# Editing a nanobody against an SMI1/KNR4 family protein

The target is an SMI1/KNR4 family protein from Lachnospiraceae: MENICWKYVSPLKEKSAVDVLEIKYHYPLPDDLKKCILEYNAGVPSPCLFDFGENKNKVFGGLLSYNIDDLDNIYDFVALFENQDKSGLSMLPFGIDPAGNFICLKNEKIVFYDHETERAILICDTFTQFLEMLHD

The starting binder is a nanobody, numbered sequentially along its chain: QVQLVESGGGLVQAGGSLRLSCGASGTDFRIFFAGWYRQASGKQRELVASIFGSGSTYYADSVKGRFTISRDNAKNTVYLQMNSLKPEDTAVYYCKAFIFDDGDRGIYWGQGTQVTVSS

Structure prediction before any mutation:
Amino acid sequence: MENICWKYVSPLKEKSAVDVLEIKYHYPLPDDLKKCILEYNAGVPSPCLFDFGENKNKVFGGLLSYNIDDLDNIYDFVALFENQDKSGLSMLPFGIDPAGNFICLKNEKIVFYDHETERAILICDTFTQFLEMLHD
Amino acid sequence: QVQLVESGGGLVQAGGSLRLSCGASGTDFRIFFAGWYRQASGKQRELVASIFGSGSTYYADSVKGRFTISRDNAKNTVYLQMNSLKPEDTAVYYCKAFIFDDGDRGIYWGQGTQVTVSS
């Protein structure tokens, strides 16, 4: 990942915070995303715009936080995606946009979740590819 | 039960200023992120500004440099300071927020407040 500047980073208080979430929800994170969270937890990237399909200039507003005391902590959002049958999560939110939509992991791919329509739309295959899409 | 209530709208001359407030009523809740939207007559609702839990902000190009979103976590209130108002800013302004209450969470809309900018 070259030329991404991360601002508003909230360093993890517990280095095990990602592992704790993975265990609780039985939802392993890809290594590239996990490394990014360990270094830039809750960070806001620059550049931050991305395109997918017909959607242009969508905004990646930043990573959700793994610090439980942060306002954007992931535990407050992940409950929206829990299955009622206790089978786990339908997807894992890791990012947010200015409209309150989520950028999520689903089936190991990166998807955009529109909170108004409740539809998930494929962005790309990996977190690394997602970061490479970011532009001015 | 959480309710979002906007206030501070009204009639103002072009070049003037208004400050909108959005407060959540109820007990034991927090606002995680919030945004202001506006809907002019005959138009679709559009995002004007957002503020994240981190404190970072987003502004639509049409208002950048003129509007400032801010929050007061102690009061659970979000503000939109609107300066250098133009007639094209005339709209109903809506607050949207993601709210966590103990055992209750989601995205809520306010009822809207009218802003009218006369030439």
């Amino acid at each position: 990942m070259e030329n991404i500047c991360w601002k508003y980073v909230s360093p993890l208080k517990e280095k095990s915070a990602v592992d704790v979430l993975e265990i609780k929800y039985h939802y392993p994170l890809p290594d590239d995303l996990k490394k990014c969270i360990l270094e830039y937890n809750a960070g806001v990237p620059s550049p931050c715009l991305f395109d997918f399909g017909e959607n242009k200039n969508k905004v990646f507003g930043g990573l959700l936080s793994y610090n439980i005391d942060d306002l954007d902590n992931i535990y407050d959002f992940v409950a929206l995606f829990e299955n009622q049958d206790k089978s786990g999560l339908s997807m894992l939110p890791f990012g947010i946009d200015p409209a309150g939509n989520f950028i999520c992991l689903k089936n190991e791919k990166i998807v955009f979740y529109d909170h108004e329509t409740e539809r998930a739309i494929l962005i790309c295959d990996t977190f690394t590819q997602f970061l490479e899409m970011l532009h001015d | 039960q959480v309710q979002l209530v906007e206030s501070g709208g009204g009639l103002v001359q072009a070049g003037g200023s208004l400050r909108l407030s959005c407060g959540a009523s109820g007990t034991d809740f927090r606002i995680f992120f919030a945004g202001w939207y506006r809907q002019a007559s005959g138009k679709q609702r559009e995002l004007v500004a957002s503020i994240f839990g981190s404190g970072s902000t987003y502004y639509a190009d049409s208002v950048k440099g003129r509007f400032t979103i801010s929050r007061d976590n102690a009061k659970n209130t979000v503000y939109l300071q609107m300066n250098s108002l133009k007639p094209e800013d005339t709209a109903v302004y809506y607050c949207k927020a993601f709210i966590f209450d103990d055992g209750d969470r989601g995205i809520y809309w306010g009822q809207g407040t009218q802003v009218t900018v006369s030439s």

Every structure described here, and every gain, loss or lack of effect, is a computational estimate rather than a measurement.

1. The starting design is our baseline. Its Phe52 rests against target Gly61, Ile96, Asp97 and Pro98, its Gly53 backbone hydrogen-bonds to target Asp72, and its Ser56 touches target Tyr8. Do F52N, G53T and S56Y, all in CDR2, together affect binding? Prediction: They seem to, and binding weakens greatly. The mutant has no reliable placement on the target. Lost aromatic packing may contribute, but the three effects cannot be separated.

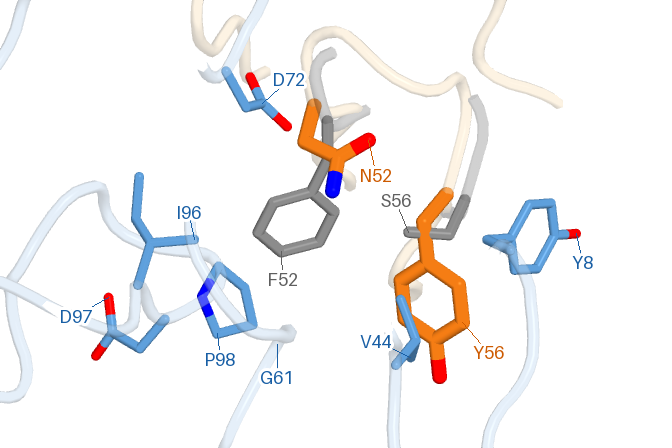
F52N and S56Y overlaid on the baseline pose near target Tyr8, Ile96 and Pro98, with old side chains gray, new ones orange and target residues blue. Only one of the repeated predictions is pictured each time, with dashes for its possible hydrogen bonds; the text counts only contacts that most of the models share.

2. Binder Phe32 contacts target Leu71, Asp76 and Phe77, and binder Phe100 grazes that aspartate. Binder Arg105 hydrogen-bonds to the aspartate's backbone and lies against target Ala79 and Leu80. Can F32I, F100L and R105H together be regarded as beneficial? Prediction: No, they look inconsequential, and the baseline stays. Ile32 and His105 lose target Asp76 but keep their nonpolar partners, while Leu100 still only brushes it. The preserved hydrophobic packing may be enough.

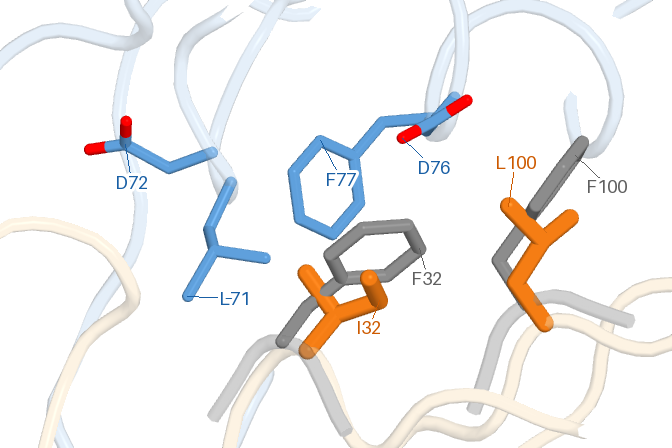
F32I and F100L beside target Leu71, Asp76 and Phe77.

3. Binder Gly53 bonds to target Asp72 through its backbone. Would you expect G53R to help engagement? Prediction: No, it should hinder it. The binding geometry becomes uncertain. Although arginine could complement the nearby acid, this close approach probably leaves little room for a side chain.

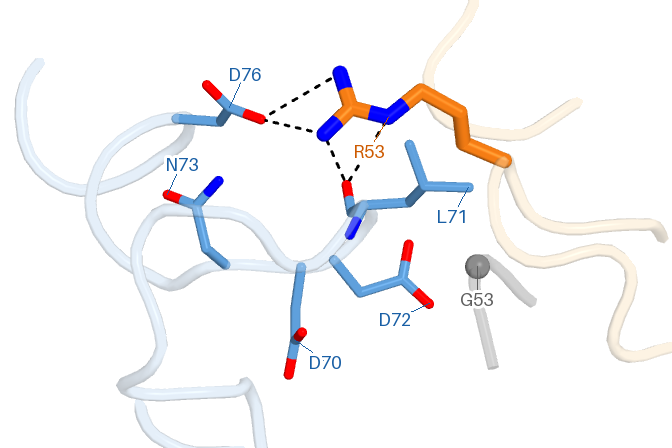
G53R near target Asp70, Leu71 and Asp72.

4. Binder Ser50 touches target Pro98 and hydrogen-bonds to its backbone. Which binds more tightly, the S50G mutant or the baseline? Prediction: The baseline, by a wide margin. No dependable complex emerges. Glycine has no hydroxyl to offer and makes the chain more flexible, either of which could explain the loss.

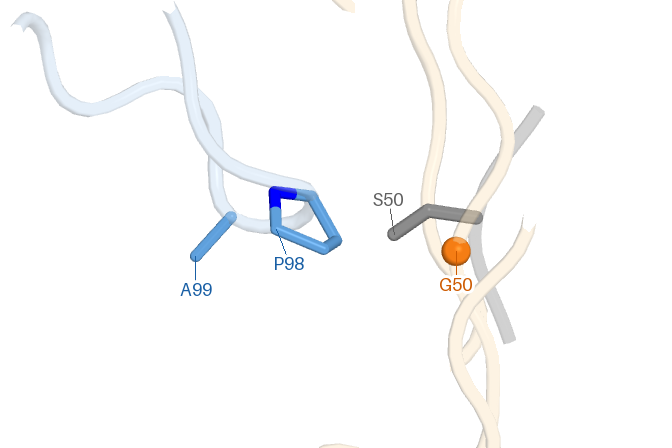
S50G beside target Pro98 and Ala99.

5. Return to binder Gly53 and its backbone bond to target Asp72. Can you tell me whether G53D affects binding? Prediction: It seems to, and binding weakens sharply. The mutant's contacts cannot be assigned. Aspartate may add charge repulsion to crowding, which would explain why it fares worse than arginine.

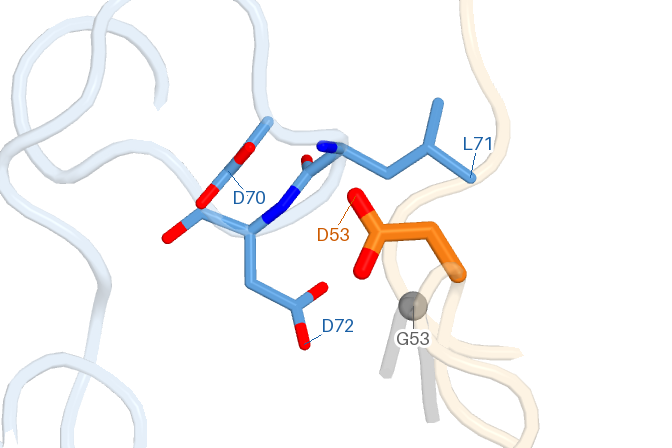
G53D overlaid on the baseline pose near target Asp70, Leu71 and Asp72.

6. Binder Tyr58 lies against target Val59 and Pro98. Can Y58S be regarded as beneficial? Prediction: No, it is detrimental. The nanobody's position is left in doubt. Serine keeps a hydroxyl, but is probably too short to cover these nonpolar residues.

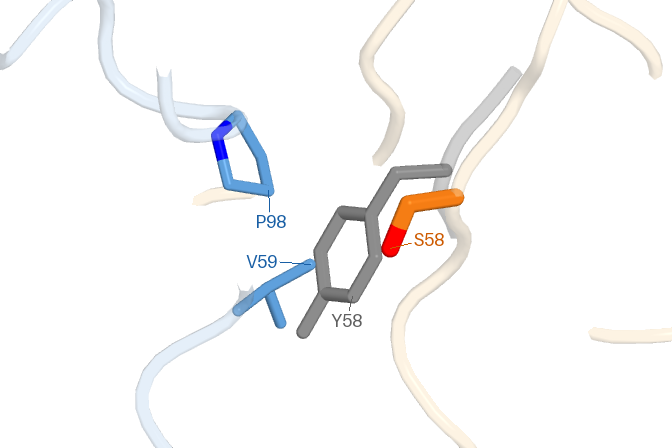
Y58S beside target Val59 and Pro98.

7. Binder Phe52 spans target Gly61, Ile96, Asp97 and Pro98. Would you expect F52T to help? Prediction: No, it should hinder engagement severely. There is no trustworthy bound arrangement to inspect. This single edit does isolate position 52, suggesting that a small polar side chain cannot replace the ring's broad surface.

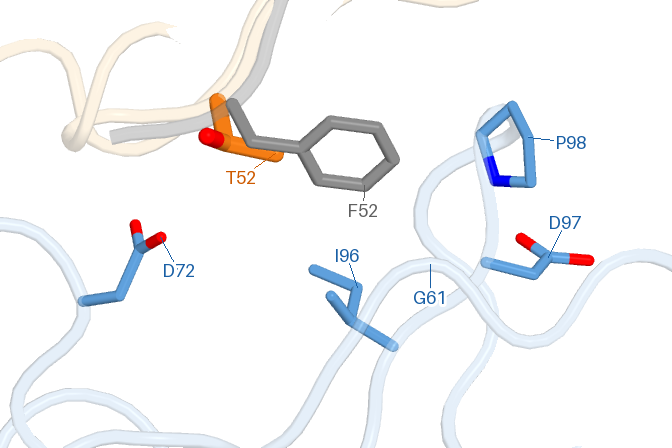
F52T overlaid on the baseline pose near target Gly61, Ile96, Asp97 and Pro98.

8. Consider binder Tyr58 again, on target Val59 and Pro98. Which binds more tightly, the Y58V mutant or the baseline? Prediction: The baseline, by far. The mutant finds no convincing fit. Hydrophobicity alone seems insufficient, perhaps because valine lacks tyrosine's reach and flat face.

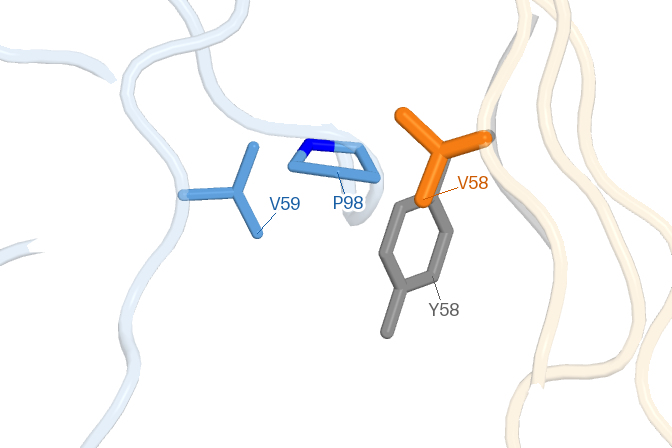
Y58V beside target Val59 and Pro98.

9. Y58A puts a methyl group in place of that same side chain, next to target Val59 and Pro98. Does it affect binding? Prediction: It seems to, and binding falls steeply. Again the placement is unresolved. All three replacements point to a need for the ring, though the contacts do not explain why serine costs least.

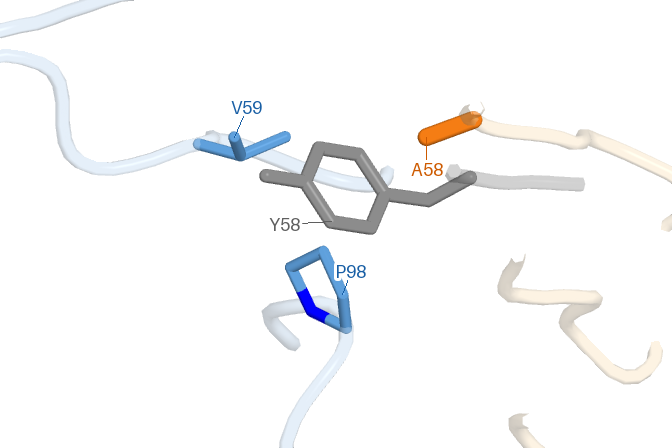
Y58A beside target Val59 and Pro98.

10. Binder Phe52 covers the patch around target Pro98, binder Gly53 bonds to target Asp72, and binder Phe98, in CDR3, meets target Phe77 and Leu80. Can F52R, G53R and F98L together be considered beneficial? Prediction: No, they are highly detrimental. No clear binding mode remains. G53R is already unfavorable alone, and removing two interface rings plausibly adds to the cost.

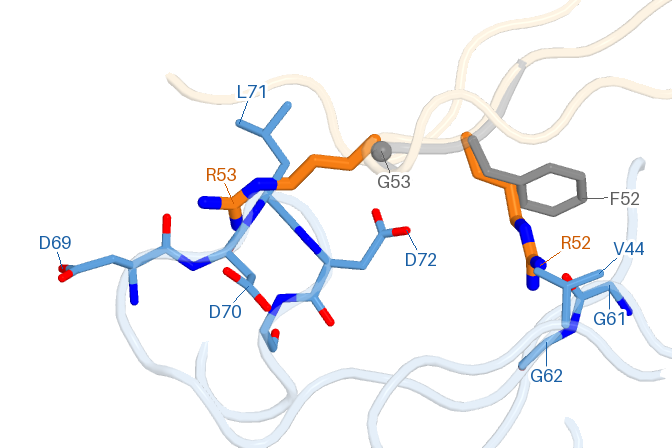
F52R and G53R overlaid on the baseline pose near target Gly61, Asp70 and Asp72.

11. Binder Phe100, in CDR3, makes only glancing contact with target Asp76. Would you expect F100V to help? Prediction: Yes, it should help, and this mutant becomes the baseline. Val100 also scarcely reaches that aspartate, but binder Arg105 gains a salt bridge to it. The smaller side chain may let the opposite charges pair.

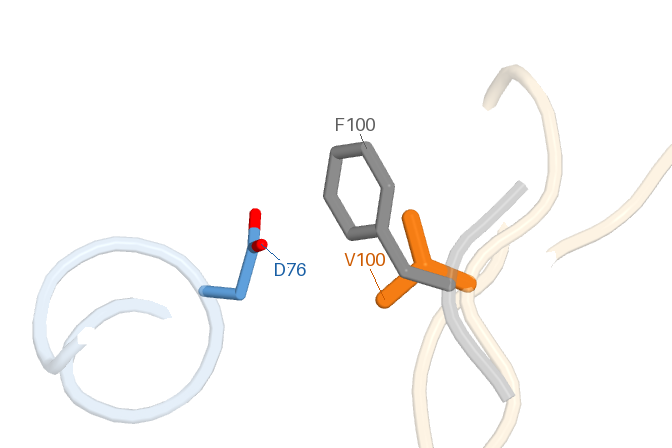
F100V beside target Asp76.

12. Binder Phe52 contacts target Gly61, Ile96, Asp97 and Pro98, binder Ser56 touches target Tyr8, and binder Asp104 has no lasting target partner. Which binds more tightly, the mutant with F52Y, S56M and D104E or the new baseline? Prediction: The baseline does. Tyr52 loses target Asp97, while Met56 adds target Val44. The backbone bond from binder Gly53 to target Asp72, missing in the new baseline, returns, but binder Lys96 loses its salt bridge to target Glu116. The losses apparently outweigh the gains.

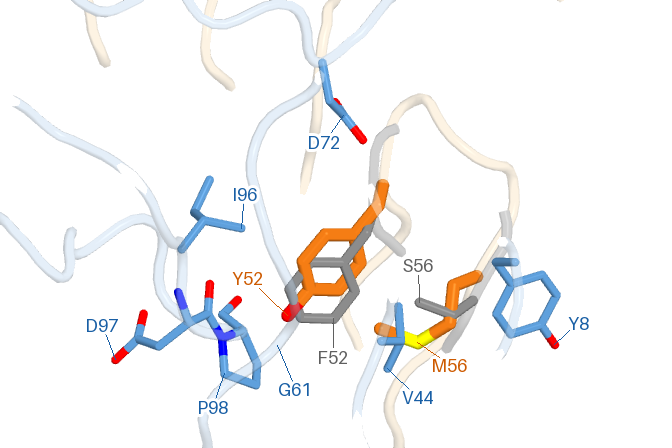
F52Y and S56M near target Tyr8, Val44, Asp97 and Pro98.

13. Now take F52Y alone, on the ring facing target Gly61, Ile96, Asp97 and Pro98. Can you tell me whether it affects binding? Prediction: It seems to, and binding weakens. Tyr52 keeps the same partners, so the contacts offer no explanation. Perhaps its hydroxyl is partly buried without a compensating hydrogen bond.

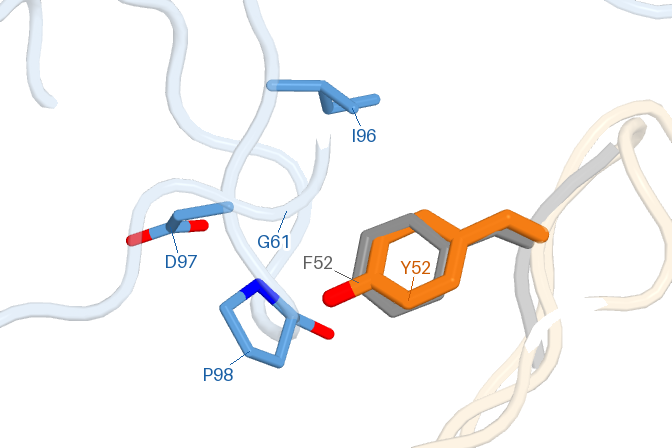
F52Y beside target Gly61, Ile96, Asp97 and Pro98.

14. Binder Phe32 meets target Leu71, Asp76 and Phe77, binder Ser56 touches target Tyr8, and binder Phe98 rests on target Phe77 and Leu80. Can F32Y, S56T and F98L together be regarded as beneficial? Prediction: No, they are strongly detrimental. The complex is too uncertain to read. Disturbed packing around target Phe77 is a possible cause, but none of these edits is tested alone.

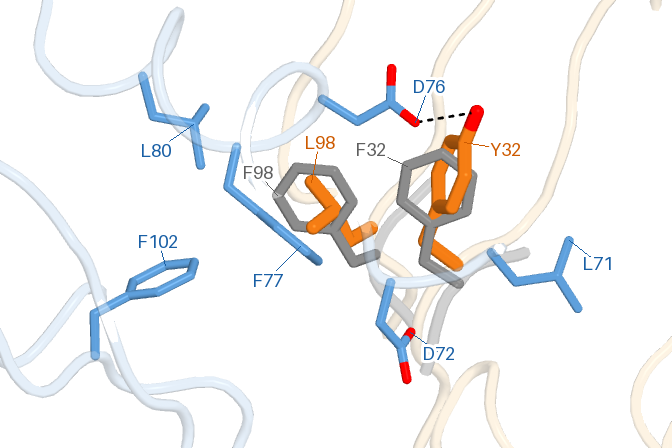
F32Y and F98L near target Leu71, Phe77, Leu80 and Phe102.

15. In this baseline, Gly53 only skims target Leu71 and Asp72. Binder Lys96 hydrogen-bonds to target His115 and the Ala99 backbone, and forms a salt bridge with target Glu116. Binder Ile107 sits against target Gly100 and His115. Would you expect G53W, K96Y and I107Q together to help? Prediction: No, they should hinder engagement greatly. No credible placement is found. Bulk at position 53, loss of the lysine's polar network and poorer packing at 107 could each contribute.

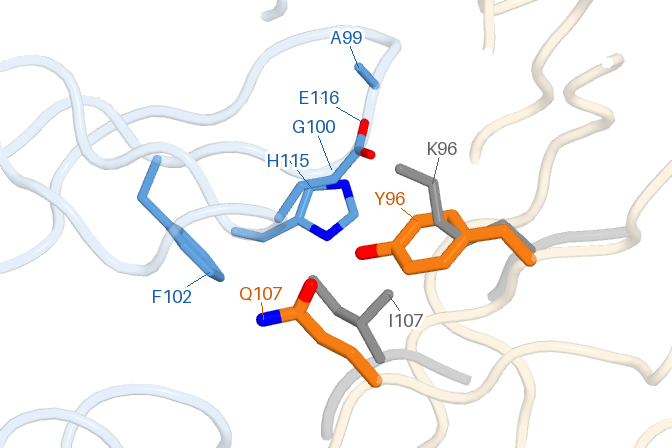
K96Y and I107Q near target Ala99, Gly100, His115 and Glu116.

16. Binder Phe32 touches target Leu71, Asp76 and Phe77, while binder Asp101 and Asp104, in CDR3, make no persistent target contact. Which binds more tightly, the mutant with F32P, D101Y and D104L or the baseline? Prediction: The mutant, by a wide margin, so it becomes the baseline. Pro32 keeps target Leu71 and Phe77, while Tyr101 and Leu104 find no steady partner. Nearby in CDR1, Arg30 gains target Leu71, and Phe33 trades target Phe77 for Pro98 and Ala99. Proline may reshape the loop, and shedding two negative charges may suit this acidic target, but no single edit can take the credit.

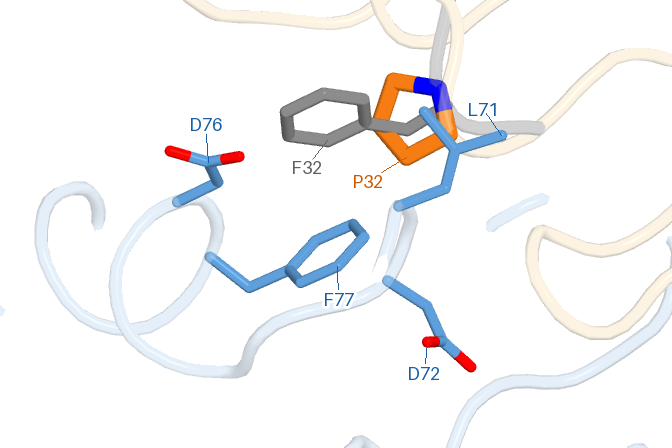
F32P beside target Leu71, Asp76 and Phe77.

The best design overall carries F32P, F100V, D101Y and D104L, has a confidently modelled interface, and is predicted to bind far better than the start: QVQLVESGGGLVQAGGSLRLSCGASGTDFRIPFAGWYRQASGKQRELVASIFGSGSTYYADSVKGRFTISRDNAKNTVYLQMNSLKPEDTAVYYCKAFIVYDGLRGIYWGQGTQVTVSS

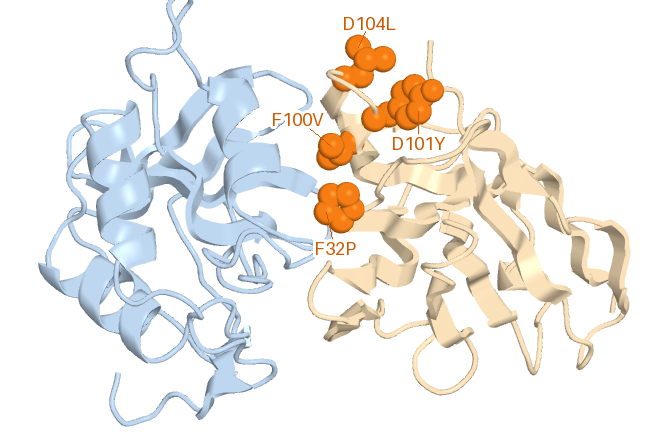
The final complex, with the target pale blue, the binder pale orange and the side chains changed by F32P, F100V, D101Y and D104L as orange spheres.

What, then, does this target want from a binder? The predictions favor surrounding target Pro98 with a plain aromatic ring at binder Phe52, another ring at Tyr58 and a small hydrogen-bond donor at Ser50, while keeping binder Gly53 free of a side chain. Single edits support each of these choices. Less directly, they favor keeping binder Phe98 against target Phe77 and Leu80, with positive charges facing the target's acids: binder Lys96 at Glu116, and binder Arg30 and Arg105 at Asp76.

The predicted gains come from valine at binder position 100, and from proline at 32 combined with uncharged residues at 101 and 104. The predictions argue against shrinking the rings at 52 and 58, adding a hydroxyl at 52, removing the one at 50, or placing a side chain at 53, especially an acidic one.